# Editing a nanobody against a glutaredoxin domain-containing protein

The target is a glutaredoxin domain-containing protein from Gammaproteobacteria.

Target sequence: MPLKALALLLFSLVIADYFHLLEPRLTPNNKSVILYSTSWCRYCEQARDFFTRQNIHFIEKDIERDPIARQEYEQYHGQGVPLIVINDTLMQGFQARRFQQLYEK

Starting nanobody, numbered sequentially along the chain: QVQLQESGGGLVQAGGSLRLSCAGSGRPLSGYSIAWFRQAPGKEREFVSSIFVDTGKTVYRDSVKGRFTIARDNAANAVYLQMNSLKPEDTAVYYCAAYDYVTREDYWGQGTQVTVSS

Modelled complex:
């Protein structure tokens, strides 16, 4: 592969990644999605951004401000943030591929 | 500014049942999580159960799973706690609570006494 073609390919992949152009589109469904979060949580920001881009309806609950959310989180035995609940299935942390697998099951 | 009023408490024998009601006024309960908490004398207030009114998603304290059921009635703007197989350890004042995600404030009812005799 010539050097200019490789550079254009790499640049195109950087642009596509920046605009999320290669991200698969999830199939819409009626599953409940709850995001347990805190104010200073980078992976919670990644989850919010993903849900917004995918047009996934979700409820966000701040476990530091919401005493009901804090108790729900404790009953789920949360191990850090984000904790994501998809109907009755728990996901510790956020990874887009793992979320897709659970959301589309 | 939602207002919550509990009812349905009382005295019951062990093994009996009670149904608590949490009636909302001033605003619809849609968009809220509604939870039941309880506090026995000399103990800290503890979570019992919650429901997210919009979806009906529920959470239970482990010690009440299978005995208590939380449910919504959107037409009545209310949430109920059906308590079956009651034990003396369930004796407490039961409080209904809501959290407002816009104002970031919690709202509490005044409580209803549940007494389970052995």
């Amino acid at each position: 592969m010539p050097l200019k073609a490789l550079a254009l390919l790499l640049f195109s992949l950087v642009i596509a990644d920046y605009f999320h152009l290669l991200e698969p589109r999830l199939t819409p469904n009626n599953k409940s999605v709850i995001l347990y979060s805190t104010s200073w949580c980078r992976y919670c920001e990644q989850a919010r951004d993903f849900f917004t881009r995918q047009n996934i309806h979700f409820i966000e609950k701040d476990i530091e401000r919401d005493p009901i959310a804090r108790q729900e989180y404790e009953q789920y035995h949360g191990q850090g943030v984000p904790l994501i609940v998809i109907n009755d299935t728990l996901m510790q942390g956020f990874q887009a591929r793992r979320f897709q697998q659970l959301y589309e099951k | 500014q939602v207002q919550l009023q509990e009812s349905g408490g009382g005295l019951v024998q062990a093994g009996g049942s009670l149904r608590l009601s949490c009636a909302g006024s001033g605003r619809p309960l849609s968009g809220y999580s509604i939870a039941w908490f309880r506090q026995a004398p000399g103990k800290e207030r503890e979570f019992v159960s919650s429901i997210f009114v919009d979806t009906g998603k529920t959470v239970y304290r482990d010690s009440v799973k299978g005995r208590f059921t939380i449910a919504r009635d959107n037409a009545a703007n209310a949430v109920y706690l059906q308590m079956n197989s009651l034990k003396p350890e369930d004796t407490a004042v039961y409080y209904c609570a809501a959290y407002d995600y816009v104002t970031r404030e919690d709202y509490w009812g005044q409580g209803t006494q549940v007494t389970v005799s052995s």

Every structure and outcome described here is a computed prediction, not a measurement.

## Candidate 1

With the binder edits A35→V and V59→N, the predicted grip on the target loosens. Originally, A35 rests against target I68, and V59 in CDR2 lies against target E72, Q75 and Y76, all on one helix. The edited binder docks differently: V35 only grazes target R65, and N59 hydrogen-bonds to the backbone of target E64.

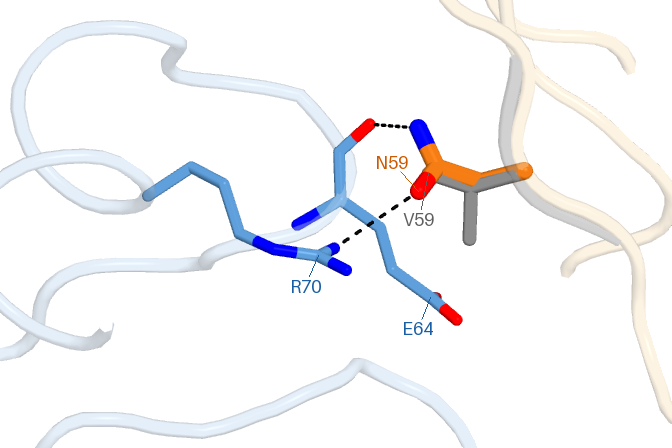
V59→N near target E64 and R70, with the old binder overlaid on the new pose (old side chain gray, new orange, target residues blue). These views use one predicted model apiece and draw its polar contacts as dashes; some don't hold up in repeat predictions, and the text doesn't count them.

## Candidate 2

The sequence containing Y99→R and D106→V is predicted to bind far more loosely than the start. In CDR3, Y99 spreads across target R65, D66 and P67, while D106 also touches P67. The variant cannot be placed reliably, but swapping a flat ring for a positive charge beside target R65 plausibly hurts.

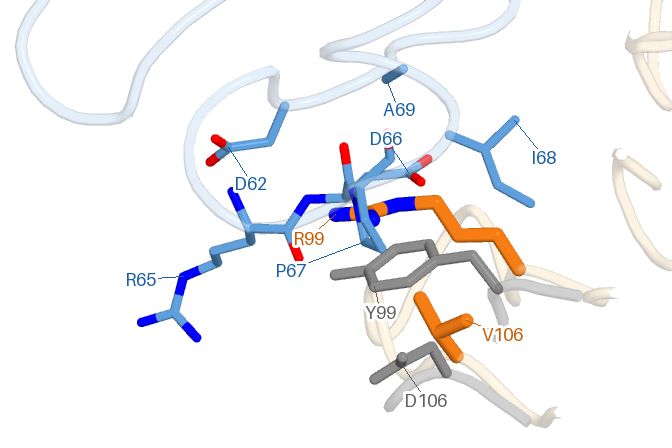
Y99→R and D106→V overlaid on the earlier pose, near target R65, D66 and P67.

## Candidate 3

The computed verdict on Y99→Q and Y101→E is reduced binding. Besides removing the ring at 99, this removes the tyrosine that leans on target K61 and hydrogen-bonds to target D66. Flexible polar side chains may cover this patch less well, though their placement is uncertain.

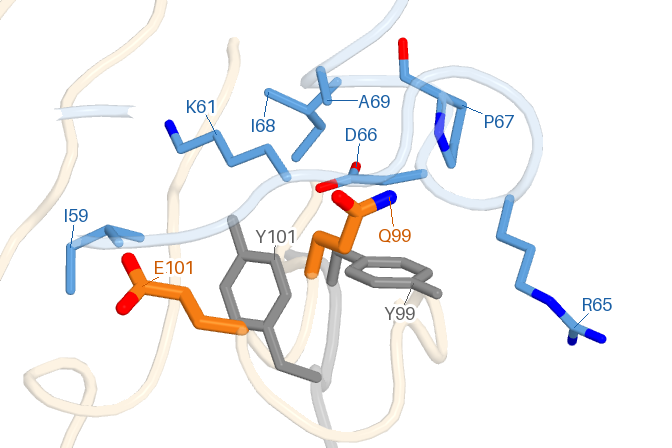
Y99→Q and Y101→E overlaid on the earlier pose, near target K61, R65 and D66.

## Candidate 4

The modelled grip of the variant with S33→H, A35→Y and K57→F loosens sharply. Beforehand, S33 hydrogen-bonds to target K61, A35 meets target I68, and K57 forms a salt bridge with target D88. No dependable pose emerges. Rings may crowd the two small sites, and phenylalanine cannot pair with an acid. The start remains the best design so far.

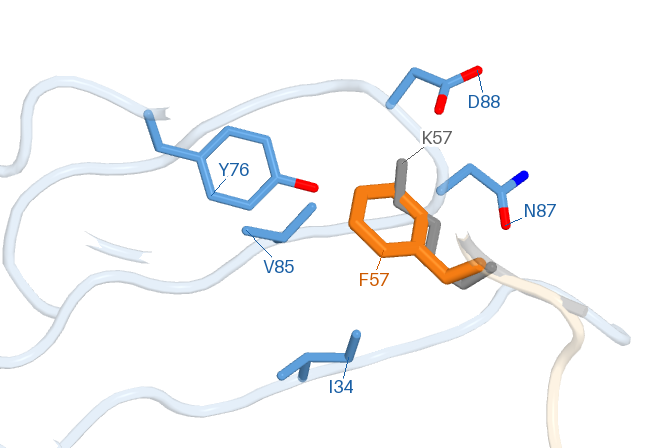
K57→F overlaid on the earlier pose, near target I34, N87 and D88.

## Candidate 5

The sequence containing Y101→L, V102→T and R104→E is predicted to bind more tightly. Binder R104 holds a positive charge close to target R65, whereas E104 forms a salt bridge with it. L101 gives up the tyrosine's hydrogen bond and only brushes target D66, and position 102 makes no lasting contact either way. Elsewhere, binder K57 gains contact with target I34.

Turning repulsion into attraction is the likeliest explanation, although no edit is tested alone. All three are carried forward.

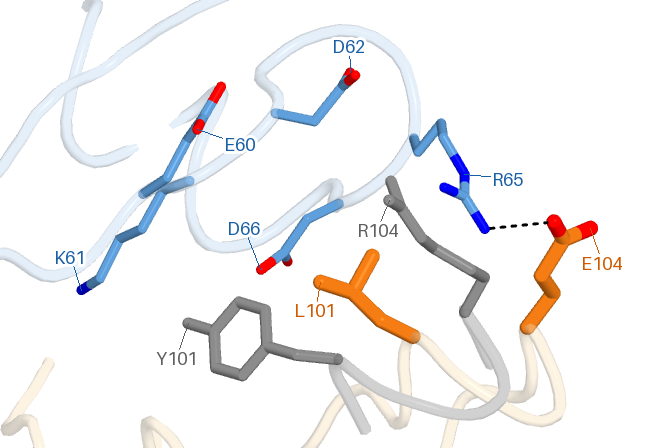
Y101→L and R104→E with target K61, R65 and D66.

## Candidate 6

For V53→G, Y99→K and E104→R, the predicted verdict is greatly reduced binding relative to candidate 5. There, V53 has no regular target contact, Y99 adds a hydrogen bond to the backbone of target R65, and E104 pairs with that arginine's side chain. The new arrangement is unresolved, but two positive side chains near R65 would probably be repelled.

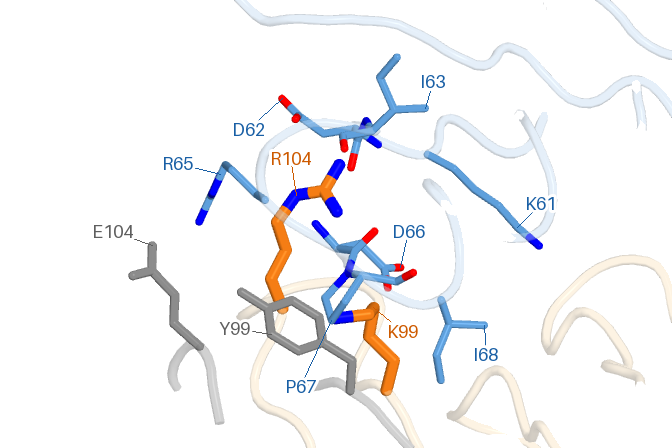
Y99→K and E104→R overlaid on the earlier pose, near target R65, D66 and P67.

## Candidate 7

With F52→Y and E105→Y, the computed grip becomes much looser. Binder F52 sits against target I59, a hydrophobic strand residue, while E105 has no consistent partner on the target. An added hydroxyl may suit the I59 contact poorly, but without a reliable pose the contacts do not explain so large a loss.

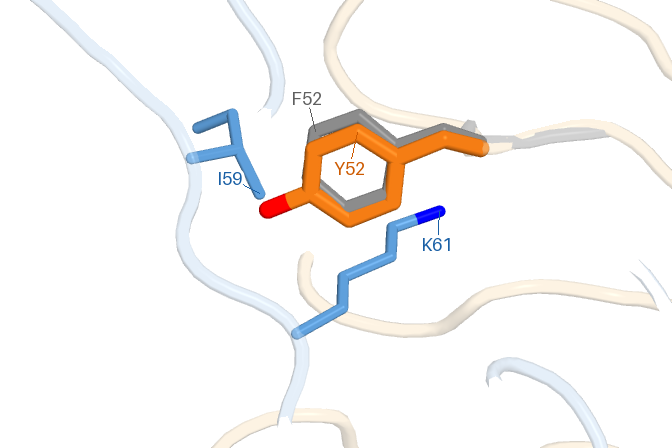
F52→Y overlaid on the earlier pose, near target I59 and K61.

## Candidate 8

The sequence containing K57→V, V59→D and Y99→F is expected to bind far more loosely. Valine cannot reproduce K57's salt bridge to target D88 or its hydrogen bond to the backbone of target N87. Aspartate at 59 would put an acid beside target E72, and phenylalanine at 99 keeps the ring but lacks the hydroxyl. Any of these could contribute, and the pose is uncertain.

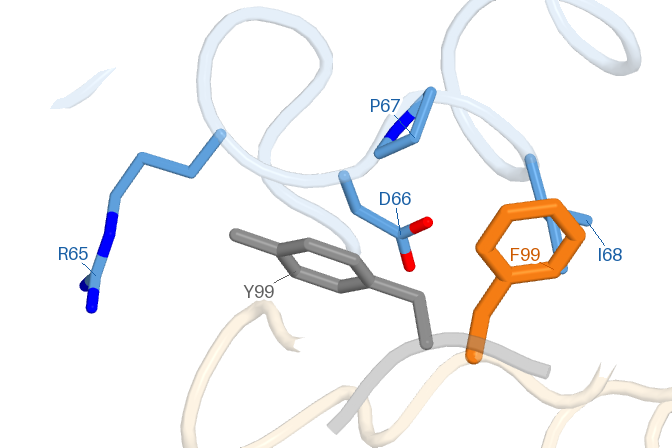
Y99→F overlaid on the earlier pose, near target R65, D66 and P67.

## Candidate 9

The modelled verdict on S33→P and S50→G is much weaker binding. These binder serines hydrogen-bond to target K61 and E72, respectively. Neither replacement has a hydroxyl, and both could disturb the backbone, proline by restricting it and glycine by freeing it. There is no trustworthy pose to distinguish these explanations.

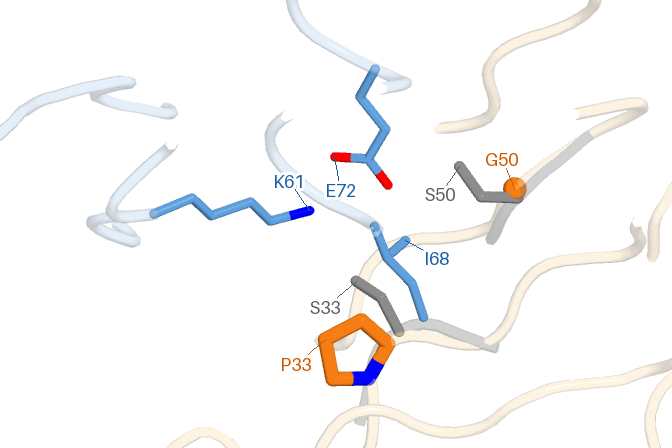
S33→P and S50→G overlaid on the earlier pose, near target K61, I68 and E72.

## Candidate 10

The predicted grip of the variant with S33→E and F52→L loosens greatly. Glutamate looks like a natural partner for target K61, but it may be too long for the site serine occupies. Leucine, meanwhile, offers target I59 less surface than phenylalanine does. Both readings are tentative because the binder finds no clear position.

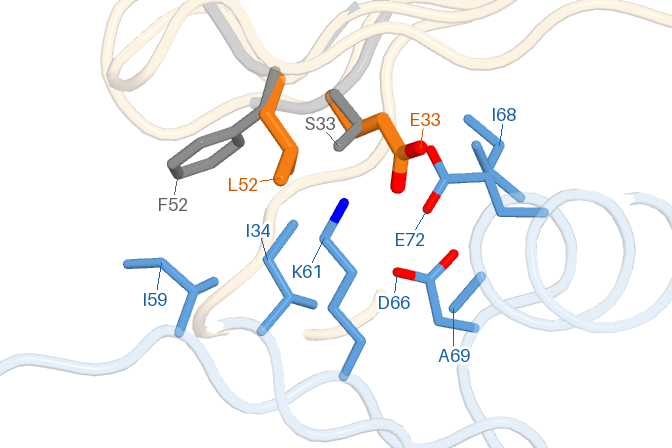
S33→E and F52→L overlaid on the earlier pose, near target I59, K61 and E72.

## Candidate 11

The sequence containing K57→N, A98→I and Y99→M is predicted to bind much more loosely. It loses the charge that pairs with target D88 and the ring covering target R65 through P67. A98 only skims target I68, so isoleucine might either fill space or clash, and the uncertain pose cannot say which. Candidate 5 remains the best design so far.

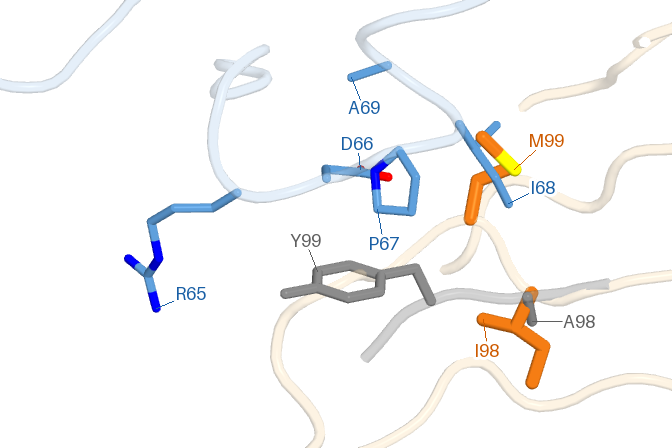
Y99→M and A98→I overlaid on the earlier pose, near target R65, P67 and I68.

## Candidate 12

The computed verdict on the binder edits I34→M and V53→I is greatly improved binding. Neither original residue touches the target consistently. Afterward, M34 in CDR1 just reaches target I68, and I53 still has no steady partner. Binder S33 now rests on target I68 and binder D106 returns to target P67, while the hydrogen bonds from S33 to target K61 and from Y99 to target R65 disappear.

These contacts do not readily explain the large gain, which may reflect a subtle repositioning of the binder's loops. Both edits are kept.

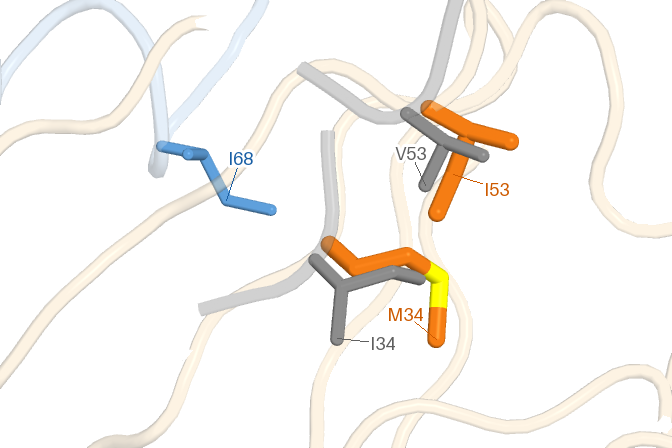
Binder I34→M and V53→I with target I68.

## Candidate 13

With K57→M, Y99→H and D106→I, the modelled grip is far looser than that of candidate 12. M57 still touches target I34 but loses the salt bridge to target D88 and the hydrogen bond to target N87. H99 hydrogen-bonds to target D66 and meets I68, leaving R65 and P67. I106 keeps the contact with target P67. The losses at 57 and 99 are therefore the likelier causes.

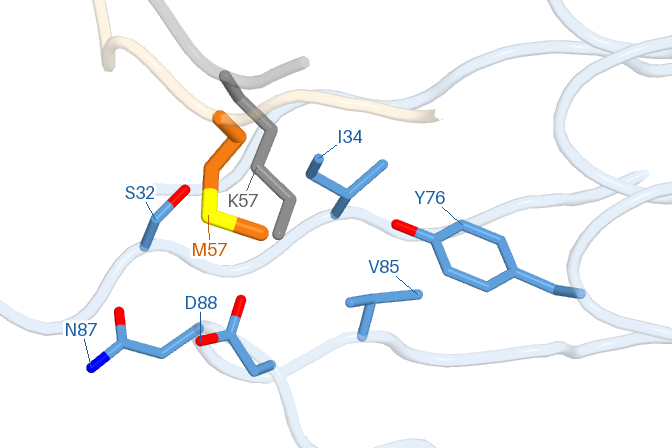
K57→M with target I34, N87 and D88.

## Candidate 14

The sequence containing E104→D and D106→L is predicted to bind more tightly. The shorter acid at 104 retains the salt bridge with target R65, and L106 lies against target P67 just as the aspartate does. Leucine is plausibly a better match for proline's nonpolar ring, although the two edits cannot be separated. Both join the best design so far.

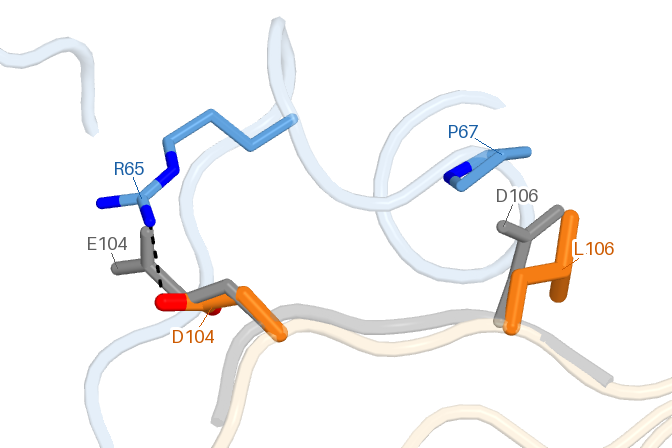
E104→D and D106→L with target R65 and P67.

## Candidate 15

For A97→R and D104→F, the predicted verdict is sharply reduced binding relative to candidate 14. There, A97 lightly touches target I68 and D104 pairs with target R65. The variant docks differently, with R97 hydrogen-bonding to the backbone of target Q75 and F104 against target Q71. Added bulk near I68, the lost salt bridge, or both may dislodge the earlier arrangement.

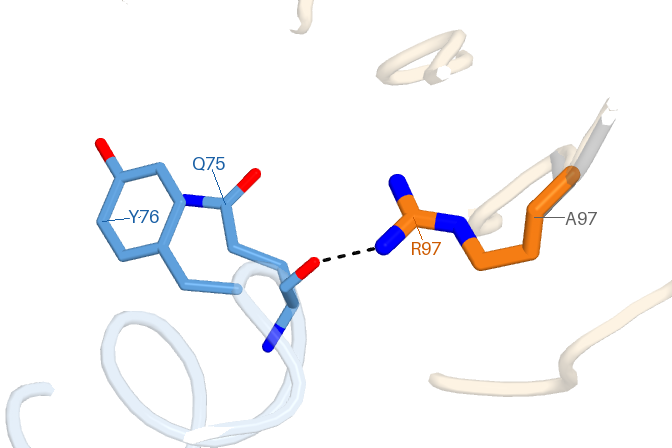
A97→R near target Q75 and Y76, with the old binder overlaid on the new pose.

## Candidate 16

The computed grip of the variant with S50→K and V59→W loosens drastically. Binder S50 hydrogen-bonds to target E72, and V59 fits against target E72, Q75 and Y76. Lysine could in principle pair with E72, but both replacements are much larger and may hold the helix away. No reliable pose confirms this.

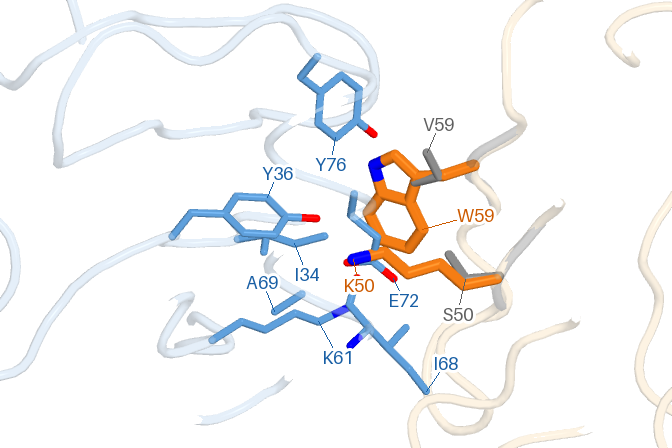
V59→W and S50→K overlaid on the earlier pose, near target E72 and Y76.

## Candidate 17

The sequence containing V59→N and L101→R is expected to bind far more loosely. N59 gains a hydrogen bond to target Y76 but loses touch with Q75. L101 rests on target K61 in the best design so far, whereas R101 only grazes target I59 and E60, perhaps repelled by that lysine. Target I68 also loses binder F37 while gaining Y99 and L106. The new contacts apparently fail to compensate, and neither edit is kept.

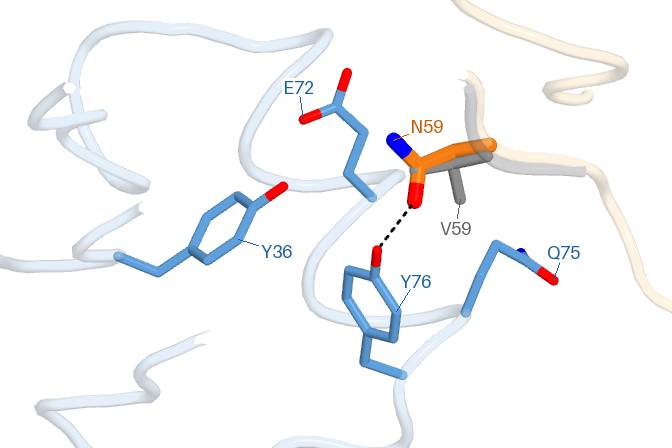
V59→N with target E72, Q75 and Y76.

## The resulting design

Candidate 14 is the best overall, with far stronger predicted binding than the start and a confidently modelled interface. It carries I34→M, V53→I, Y101→L, V102→T, R104→D and D106→L.

Final sequence: QVQLQESGGGLVQAGGSLRLSCAGSGRPLSGYSMAWFRQAPGKEREFVSSIFIDTGKTVYRDSVKGRFTIARDNAANAVYLQMNSLKPEDTAVYYCAAYDLTTDELYWGQGTQVTVSS

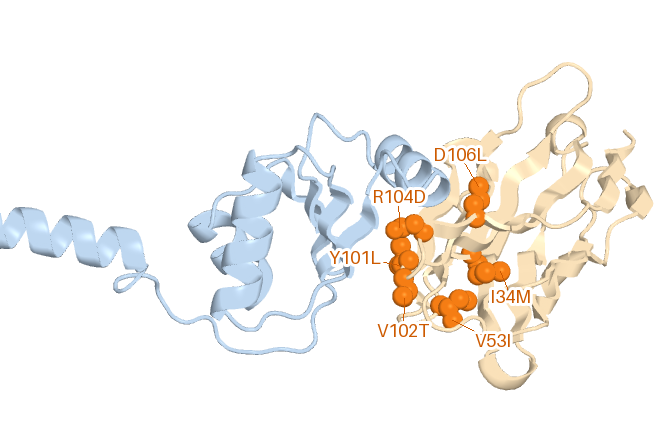
The final complex, with the target pale blue, the binder pale orange and the side chains that differ from the start as orange spheres.

## What this target wants from a binder

The predictions favor a close fit along the target helix bearing I68, Q71, E72, Q75 and Y76. The binder supplies framework rings at F37 and F47, small nonpolar side chains at A35 and V59, and serines at 33 and 50 that hydrogen-bond to target K61 and E72.

Around that helix, they favor complementary charges: an acid at binder 104 for target R65, and lysine at binder 57 for target D88. They also favor binder Y99 across target R65 through P67, F52 on target I59, and leucines at 101 and 106 against target K61 and P67. Binder M34 and I53 help as a pair despite little direct contact.

The predictions argue against positive charges at binder 99, 101 or 104, bulky side chains at 33, 35, 50, 59 or 97, polar replacements for V59, and giving up K57 or Y99. Because every candidate combines edits, these preferences are inferred from patterns and are not established for any single position.